Engineer: A glutamate sits in an acidic loop of our target, a protein-tyrosine-phosphatase from Gammaproteobacteria, and several residues of a nanobody binder gather around it.

The target is: MPSGRPSVLFVCLGNICRSPTAEAVFRQKAKDAGLSCKIDSAGTHGYHIGKAPDKRSQEVGKARGYNFKGIQCRRVAKEDFTTFDYILAMDASNLDNLKAKAEEKYPDKTFTNMHLFLDFAESETKEVPDPYYGGRKGFELVLDLIEQASDGLIAHIRQQAR

The starting nanobody is: QVQLVESGGGLVQPGGSLRLSCAASGFTFIVYRMNWVRQPPGKGLEWVSGIGFFGDKKTYADSVEGRFTIIRDNDKKMVYLQMTSLKTEDTAVYYCARYRKRFGGRIELHEGQGTQVTVSS

In silico complex, binder last:
Amino acid sequence: MPSGRPSVLFVCLGNICRSPTAEAVFRQKAKDAGLSCKIDSAGTHGYHIGKAPDKRSQEVGKARGYNFKGIQCRRVAKEDFTTFDYILAMDASNLDNLKAKAEEKYPDKTFTNMHLFLDFAESETKEVPDPYYGGRKGFELVLDLIEQASDGLIAHIRQQAR
Amino acid sequence: QVQLVESGGGLVQPGGSLRLSCAASGFTFIVYRMNWVRQPPGKGLEWVSGIGFFGDKKTYADSVEGRFTIIRDNDKKMVYLQMTSLKTEDTAVYYCARYRKRFGGRIELHEGQGTQVTVSS
């Protein structure tokens, strides 16, 4: 079994709302669980490269004690597909874009590291909804889903290390 | 511990009304869609109604549409079923339920103990 440090990449469209929130939440939960992980986030588009996470995402996340310092938007890179053990899409559109990019950049390889993030959540909900139009309640729901999926991912990673 | 506790059932005449309640605890209530299902005498479970995370996107079985209203209160972690124009066919044990994802991606229905509704003239 690979005994190295697990690595997780969270992906959404713009890398300003959902995936930076997942990065911040997972970083804290992994730390609390004593799990050393390489953790990052990225977008399928480069529209917001260099920008900090959406202020509304930061506001609700900080109210729960999560830290967004140092998180900056970046685009998914070719090297991400071979670097990260887990590439976790926020929704089906994100996942489709990832698969298309992987096929384009590595036409002779099959990758098994790309999943929907909520595959690790107990909830039947398959996608992290875009909170942009939902007001504060939407940002709170996103956090609740990310927290449940993060707990499930940590449990999965620990099981794999046995 | 995960619990769903139904209450409010009873005996009522046809055309009457009844309000069922469900108290949820031990899990993150808001991330689950909530449902009412029922089991008529001698029959299997049938789905009655569902409600989305924020109390919106309410859905109903054809047999109850227009007569039943599902309501959720996220602050109190409660689900309600307001039933009106009750018919003898509505006689059943009513369960509050949620679906959950199990190991391997299997979806399971998880319900409480139920509350009996009897509609009889």
């Amino acid at each position: 079994m690979p005994s190295g440090r697990p690595s997780v990449l969270f992906v959404c469209l713009g890398n300003i709302c959902r995936s930076p929130t997942a990065e911040a939440v997972f970083r804290q939960k992994a730390k609390d669980a004593g799990l050393s992980c390489k953790i990052d986030s990225a977008g399928t588009h480069g529209y917001h490269i260099g920008k900090a996470p959406d202020k509304r995402s930061q506001e609700v996340g900080k109210a729960r004690g999560y830290n967004f310092k140092g998180i900056q938007c970046r685009r998914v890179a070719k090297e991400d597909f071979t670097t990260f053990d887990y590439i976790l899409a926020m929704d089906a559109s994100n996942l489709d874009n990832l698969k298309a990019k992987a096929e384009e950049k590595y036409p002779d390889k099959t990758f098994t590291n790309m999943h929907l993030f909520l595959d690790f959540a107990e909830s039947e909900t398959k996608e992290v909804p875009d909170p942009y139009y939902g007001g504060r309640k939407g940002f709170e729901l996103v956090l609740d889903l990310i927290e449940q999926a993060s707990d499930g991912l940590i449990a999965h990673i620990r099981q794999q290390a046995r | 511990q995960v619990q769903l506790v139904e209450s409010g059932g009873g005996l009522v005449q046809p055309g009457g009304s009844l309000r069922l309640s469900c108290a949820a605890s031990g899990f993150t209530f808001i991330v689950y869609r909530m449902n009412w299902v029922r089991q008529p005498p001698g029959k299997g479970l049938e789905w009655v109604s569902g409600i989305g995370f924020f109390g919106d996107k309410k859905t109903y079985a054809d047999s109850v549409e227009g007569r039943f209203t599902i309501i959720r209160d996220n602050d109190k972690k409660m689900v309600y079923l307001q039933m009106t124009s009750l018919k003898t066919e509505d006689t059943a044990v009513y369960y509050c339920a949620r679906y959950r994802k199990r190991f391997g991606g299997r979806i399971e229905l998880h319900e409480g103990q139920g509350t009996q509704v009897t509609v009889s003239s």

Analyst: That is target Glu122, numbering each chain sequentially rather than by an antibody scheme. The binder covers its loop and a neighbouring helix. All structures and outcomes here are computed predictions, not measurements.

Engineer: What happens if binder phenylalanine 53 goes to histidine?

Analyst: Predicted affinity rises, and this candidate becomes the baseline. Phenylalanine rests against target Thr125 and Leu141. Histidine keeps the leucine contact and hydrogen-bonds to the threonine, so a polar ring seems to suit this partly polar spot.

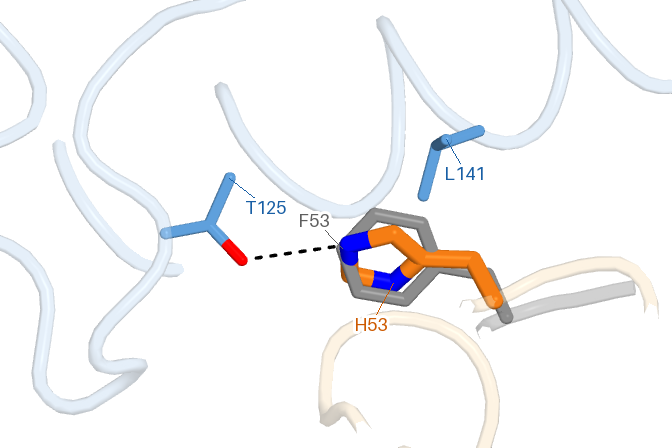
Phenylalanine 53 (gray) to histidine (orange), with target Thr125 and Leu141 in blue. In every panel, a dashed line is a polar contact in that particular model; the discussion ignores those that don't recur across predictions.

Engineer: With His53 in place, what about lysine 101 to leucine?

Analyst: It is expected to hurt badly. Lysine hydrogen-bonds to the target backbone at Leu118 and Ser123. Leucine's side chain cannot, which may be why the binder has no reliable placement.

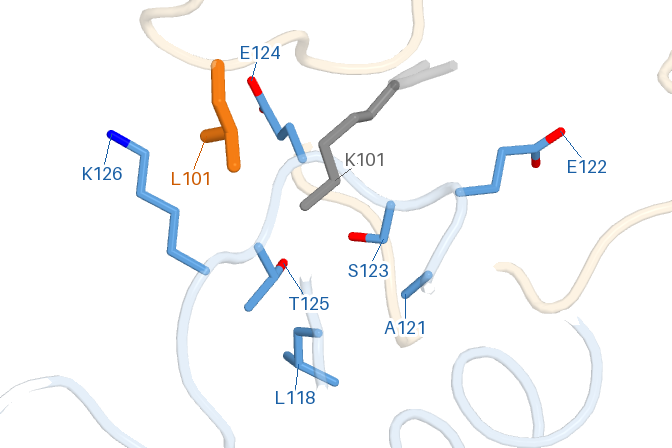
Lysine 101 to leucine, overlaid on the earlier pose, near target Leu118, Glu122 and Ser123.

Engineer: And valine 31 to alanine?

Analyst: Predicted affinity falls sharply, and the pose becomes uncertain. Valine's backbone bonds to target Ser123 and Thr125 while its side chain meets Asp144 and Leu145. Alanine is probably too small to brace against that helix.

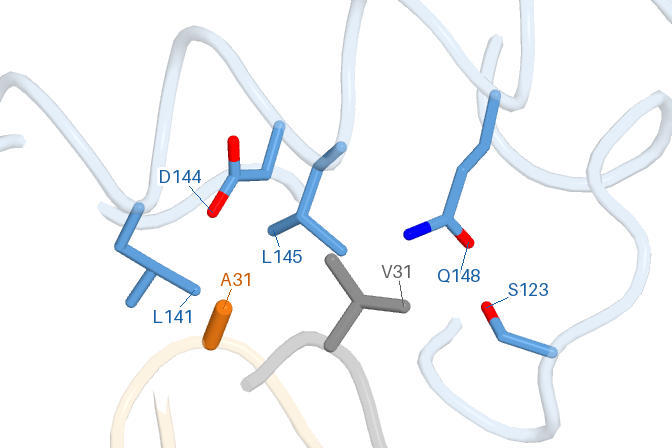
Valine 31 to alanine, with target Ser123, Asp144 and Leu145.

Engineer: How does tyrosine 32 to glutamine fare?

Analyst: It is a far poorer predicted binder, with no dependable pose. Tyrosine hydrogen-bonds to target Glu122 and Gln148 and lies against Ser123. Glutamine is polar too, but presumably lacks the necessary reach and rigidity.

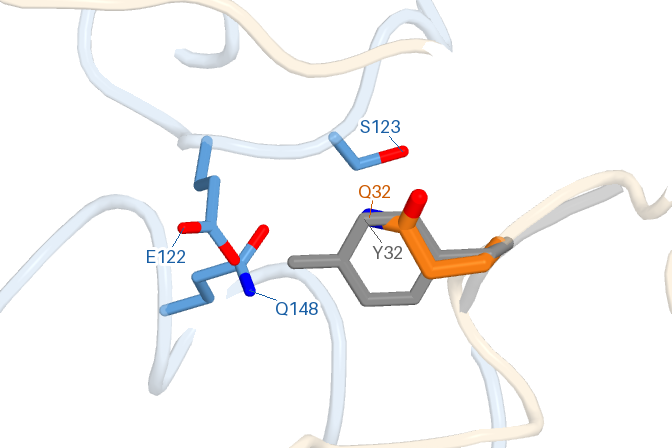
Tyrosine 32 to glutamine, with target Glu122, Ser123 and Gln148.

Engineer: Suppose we pair arginine 33 to tyrosine with arginine 100 to valine.

Analyst: The pair is expected to help, and both join the baseline. Arg33 grazes target Glu124, and tyrosine brushes Thr125 as well. Position 100 stays against target Glu122, while binder Lys101 gains contact with target Asp119. Neither mutation can be credited alone.

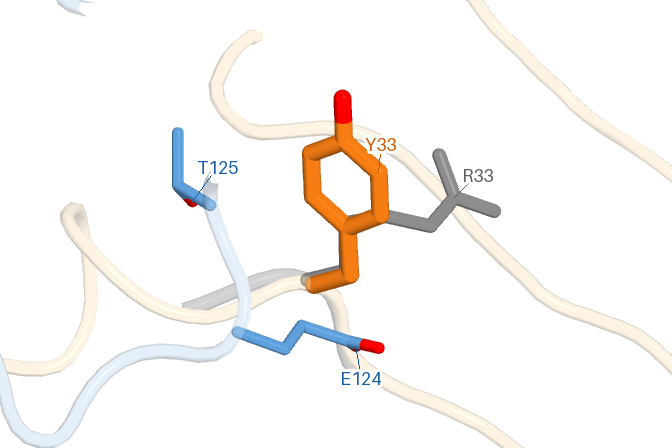
Arginine 33 to tyrosine, with target Glu124 and Thr125.

Engineer: What about valine 31 to isoleucine with tyrosine 99 to leucine?

Analyst: Predicted affinity is about level, so the baseline stays. Isoleucine keeps valine's contacts and adds packing against target Ser123 and Gln148, while Leu99 still meets target Glu124. Binder Tyr32 loses its hold on target Glu122, perhaps cancelling any gain.

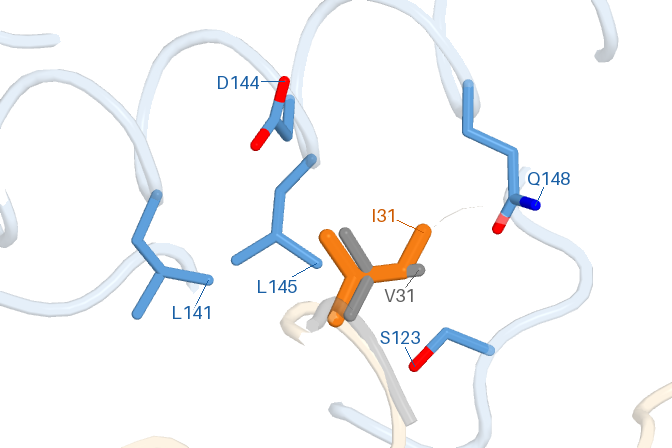
Valine 31 to isoleucine, with target Ser123, Asp144, Leu145 and Gln148.

Engineer: And tyrosine 33 to isoleucine?

Analyst: That is expected to hurt greatly, and no trustworthy pose emerges. Tyrosine only skims target Glu124 and Thr125, so its contacts don't explain a loss this large.

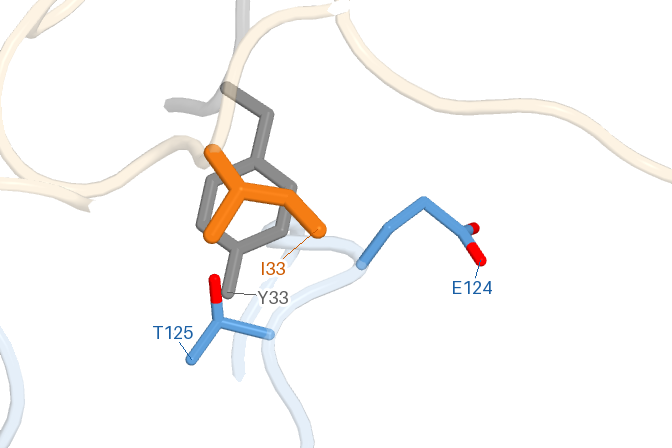
Tyrosine 33 to isoleucine, beside target Glu124 and Thr125.

Engineer: What does lysine 101 to arginine do?

Analyst: Predicted binding is essentially unchanged, and lysine stays. Arginine keeps the bonds to the target backbone and adds others at Ala121 and Glu124. Either long, positive side chain appears to satisfy this loop, with no evident benefit from extra bonds.

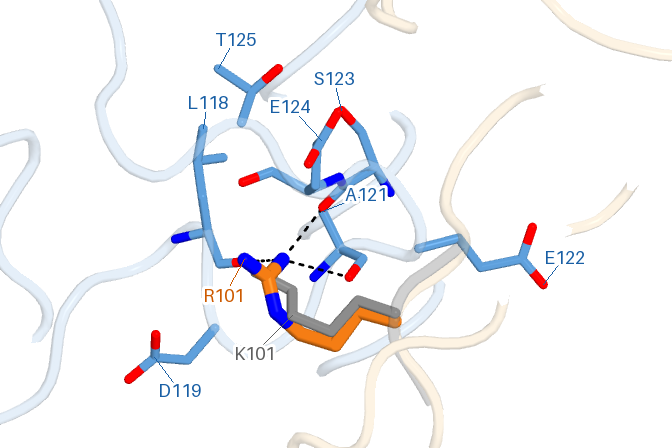
Lysine 101 to arginine, with target Leu118, Ala121, Ser123 and Glu124.

Engineer: How about tyrosine 32 to leucine?

Analyst: Predicted affinity falls steeply, leaving the placement in doubt. Leucine offers neither a flat ring nor a hydroxyl, so it probably cannot link target Glu122 and Gln148 as tyrosine does.

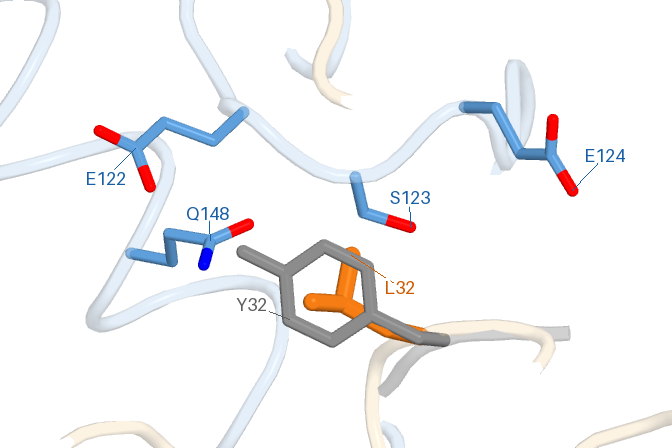
Tyrosine 32 to leucine, near target Glu122, Ser123 and Gln148.

Engineer: Take isoleucine 30 to tyrosine together with valine 31 to asparagine.

Analyst: This candidate is a much poorer predicted binder. Tyr30 trades packing on target Asp144 for a hydrogen bond and reaches Leu141, but Asn31 loses target Leu145 and the backbone bond to Thr125. Binder Tyr32 and Lys101 also shed packing, though Phe103 picks up target Ala155. A polar residue may fit poorly at 31, but the mutations aren't separated.

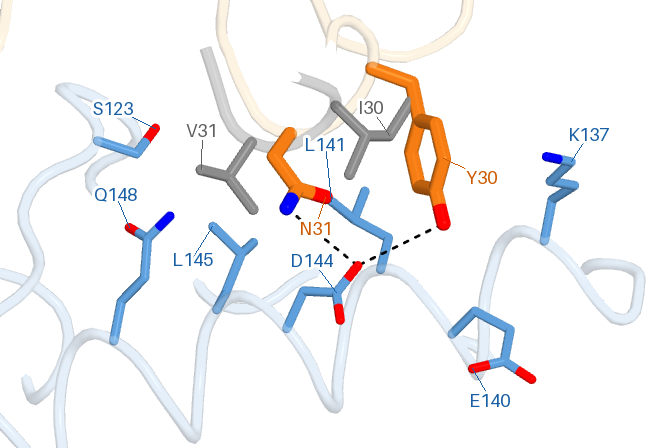
Isoleucine 30 to tyrosine and valine 31 to asparagine, with target Leu141, Asp144 and Leu145.

Engineer: And tyrosine 33 to phenylalanine with arginine 102 to tryptophan?

Analyst: Together they are expected to hurt. Phe33 settles against target Glu124, but Trp102 gives up arginine's salt bridge to target Glu122 and finds no lasting partner. Binder Tyr32 also stops packing on that glutamate. Either mutation could be responsible.

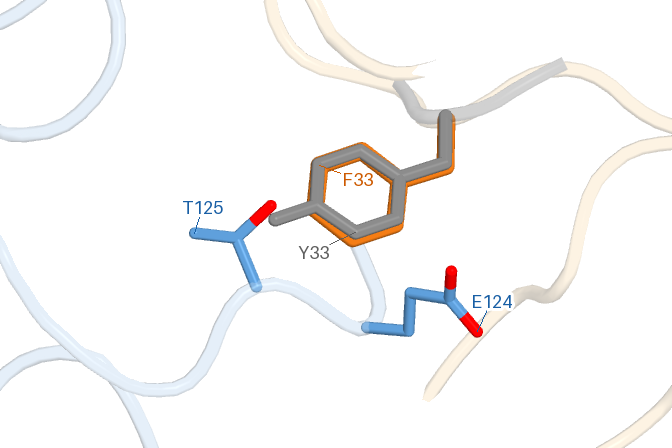
Tyrosine 33 to phenylalanine, with target Glu124 and Thr125.

Engineer: What comes of tyrosine 99 to arginine?

Analyst: Predicted affinity holds roughly steady, so tyrosine remains. Arginine keeps the contact with target Glu124 and adds a salt bridge to it. That may be offset by lost packing of binder Tyr32 on target Glu122 and binder Lys101 on target Asp119.

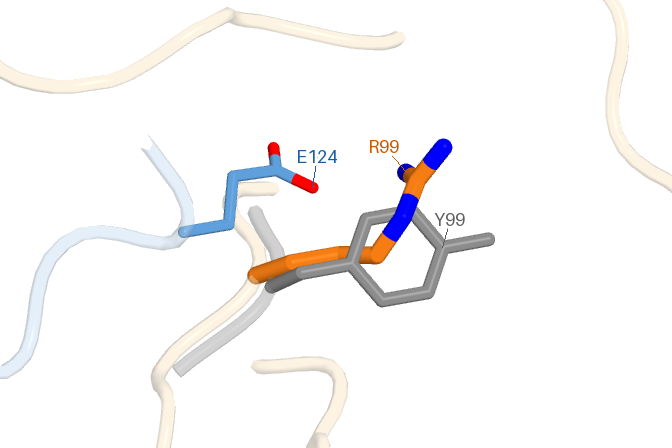
Tyrosine 99 to arginine, beside target Glu124.

Engineer: Consider valine 31 to alanine plus tyrosine 32 to tryptophan.

Analyst: That gives a far poorer predicted binder. Alanine loses target Thr125, Asp144 and Leu145. Tryptophan still lies against target Glu122 and Ser123, but without tyrosine's hydrogen bonds. Alanine alone already does great damage, so we learn only that the larger ring doesn't rescue it.

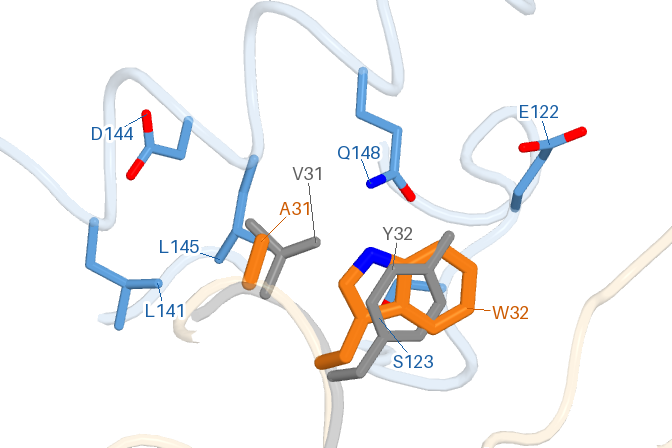
Valine 31 to alanine and tyrosine 32 to tryptophan, with target Glu122, Ser123, Leu145 and Gln148.

Engineer: What about valine 31 to leucine with lysine 101 to arginine?

Analyst: Predicted affinity falls. Leucine reaches target Gln148 but loses the backbone bond to Thr125, while arginine again bonds along the loop. Since arginine alone is neutral, leucine's shape is the likelier cause.

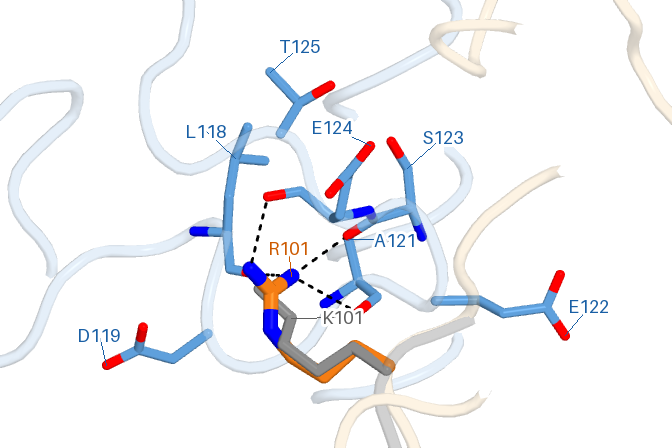
Lysine 101 to arginine, near target Leu118, Asp119 and Ala121 through Thr125.

Engineer: And phenylalanine 54 to glycine?

Analyst: It is expected to hurt severely. The ring lies against target Lys137 and Leu141, whereas glycine makes no persistent contact. Covering that leucine and the lysine's hydrocarbon stem seems important.

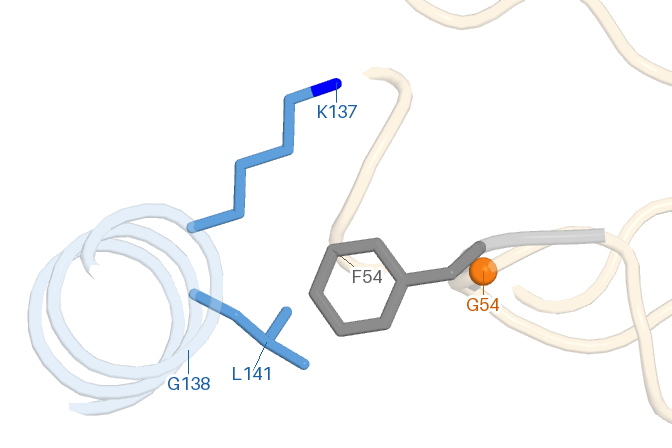
Phenylalanine 54 to glycine, with target Lys137, Gly138 and Leu141.

Engineer: How does isoleucine 107 to leucine compare?

Analyst: It is a better predicted binder and becomes the baseline. Isoleucine has no stable target contact, but leucine, branching farther from the backbone, reaches target Glu124. Binder Lys101 gains a bond to the backbone of target Ala121, while binder Arg102 loses its salt bridge to target Glu122. A closer fit around the loop may outweigh that loss.

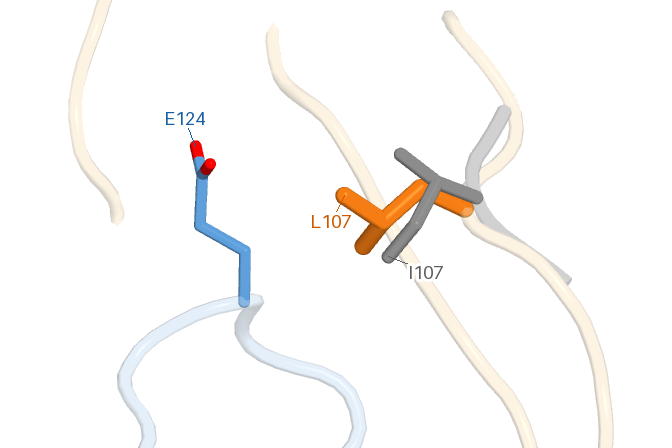
Isoleucine 107 to leucine, beside target Glu124.

Engineer: From there, what about valine 31 to isoleucine with tyrosine 33 to arginine?

Analyst: The combination is expected to hurt. Isoleucine adds packing on target Ser123 and Gln148 but loses the backbone bond to Thr125. Binder Tyr33 now rests against target Glu124, which arginine hardly reaches. Both changes may contribute.

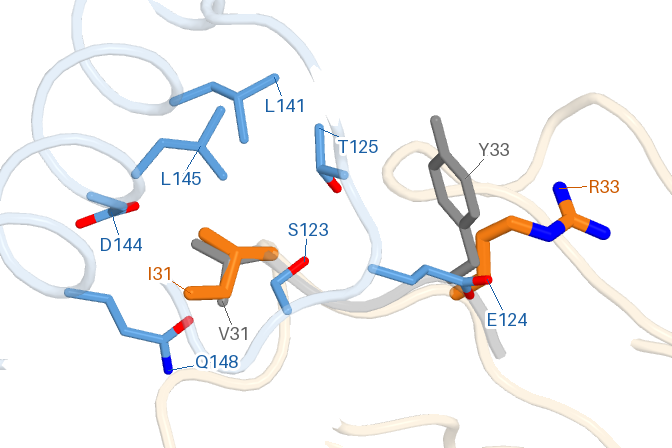
Valine 31 to isoleucine and tyrosine 33 to arginine, with target Glu124, Thr125, Leu145 and Gln148.

Engineer: And valine 31 to arginine with lysine 101 to arginine?

Analyst: Predicted affinity falls a long way, with no credible pose. Arg101 is tolerated on an earlier baseline, which points toward Arg31, a long, charged residue where valine fits against target Asp144 and Leu145.

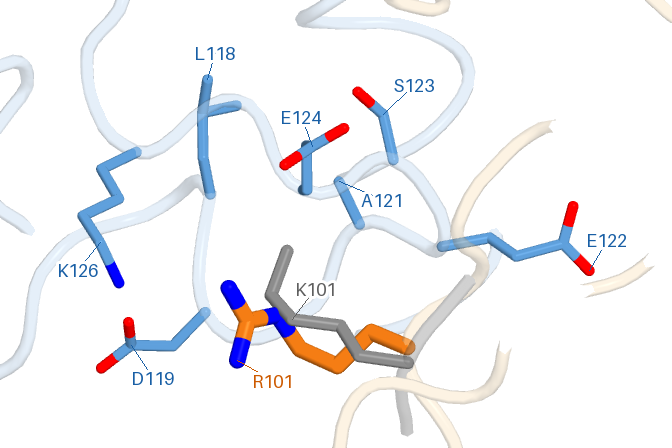
Lysine 101 to arginine, overlaid on the earlier pose, with target Leu118, Asp119 and Glu122.

Engineer: Which candidate comes out best overall?

Analyst: The one carrying His53, Tyr33, Val100 and Leu107. It is a far better predicted binder than the start, with a confidently modelled interface.

Its sequence is: QVQLVESGGGLVQPGGSLRLSCAASGFTFIVYYMNWVRQPPGKGLEWVSGIGHFGDKKTYADSVEGRFTIIRDNDKKMVYLQMTSLKTEDTAVYYCARYVKRFGGRLELHEGQGTQVTVSS

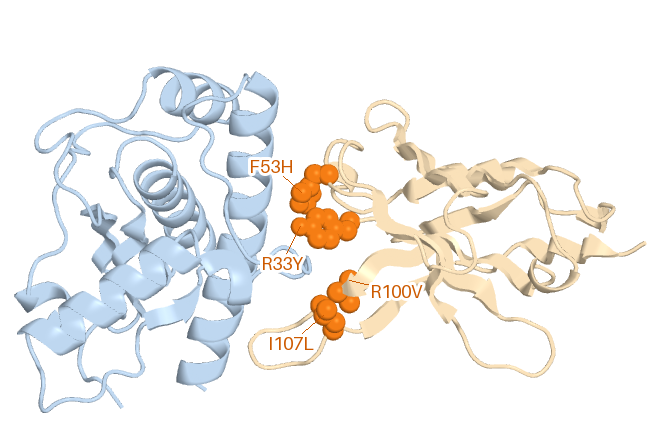
The final complex, with the target pale blue, the binder pale orange and side chains that differ from the start as orange spheres.

Engineer: So what does this target want from a binder?

Analyst: The predictions favor a binder that ties the acidic loop to the neighbouring helix. At binder position 31, that means a compact, branched hydrophobic residue, with valine touching target Asp144 and Leu145 while its backbone bonds to the loop. At 32 they favor tyrosine, linking target Glu122 and Gln148, and at 101 lysine or arginine, bonding to the target backbone.

Around that core, they favor binder His53 beside target Thr125, binder Phe54 over target Lys137 and Leu141, and binder Tyr33 and Leu107 against target Glu124. Binder Arg98 pairs with target Glu122, and binder Phe103 covers target His115, Asp119, Phe120 and His156, though neither position is varied here.

They disfavor shrinking 31 or 54, replacing Tyr32, and placing isoleucine at 33 or leucine at 101. Polar or long residues at 31 also look unfavorable, judging from paired mutations. Acidic as this site is, an extra salt bridge does not guarantee higher predicted affinity.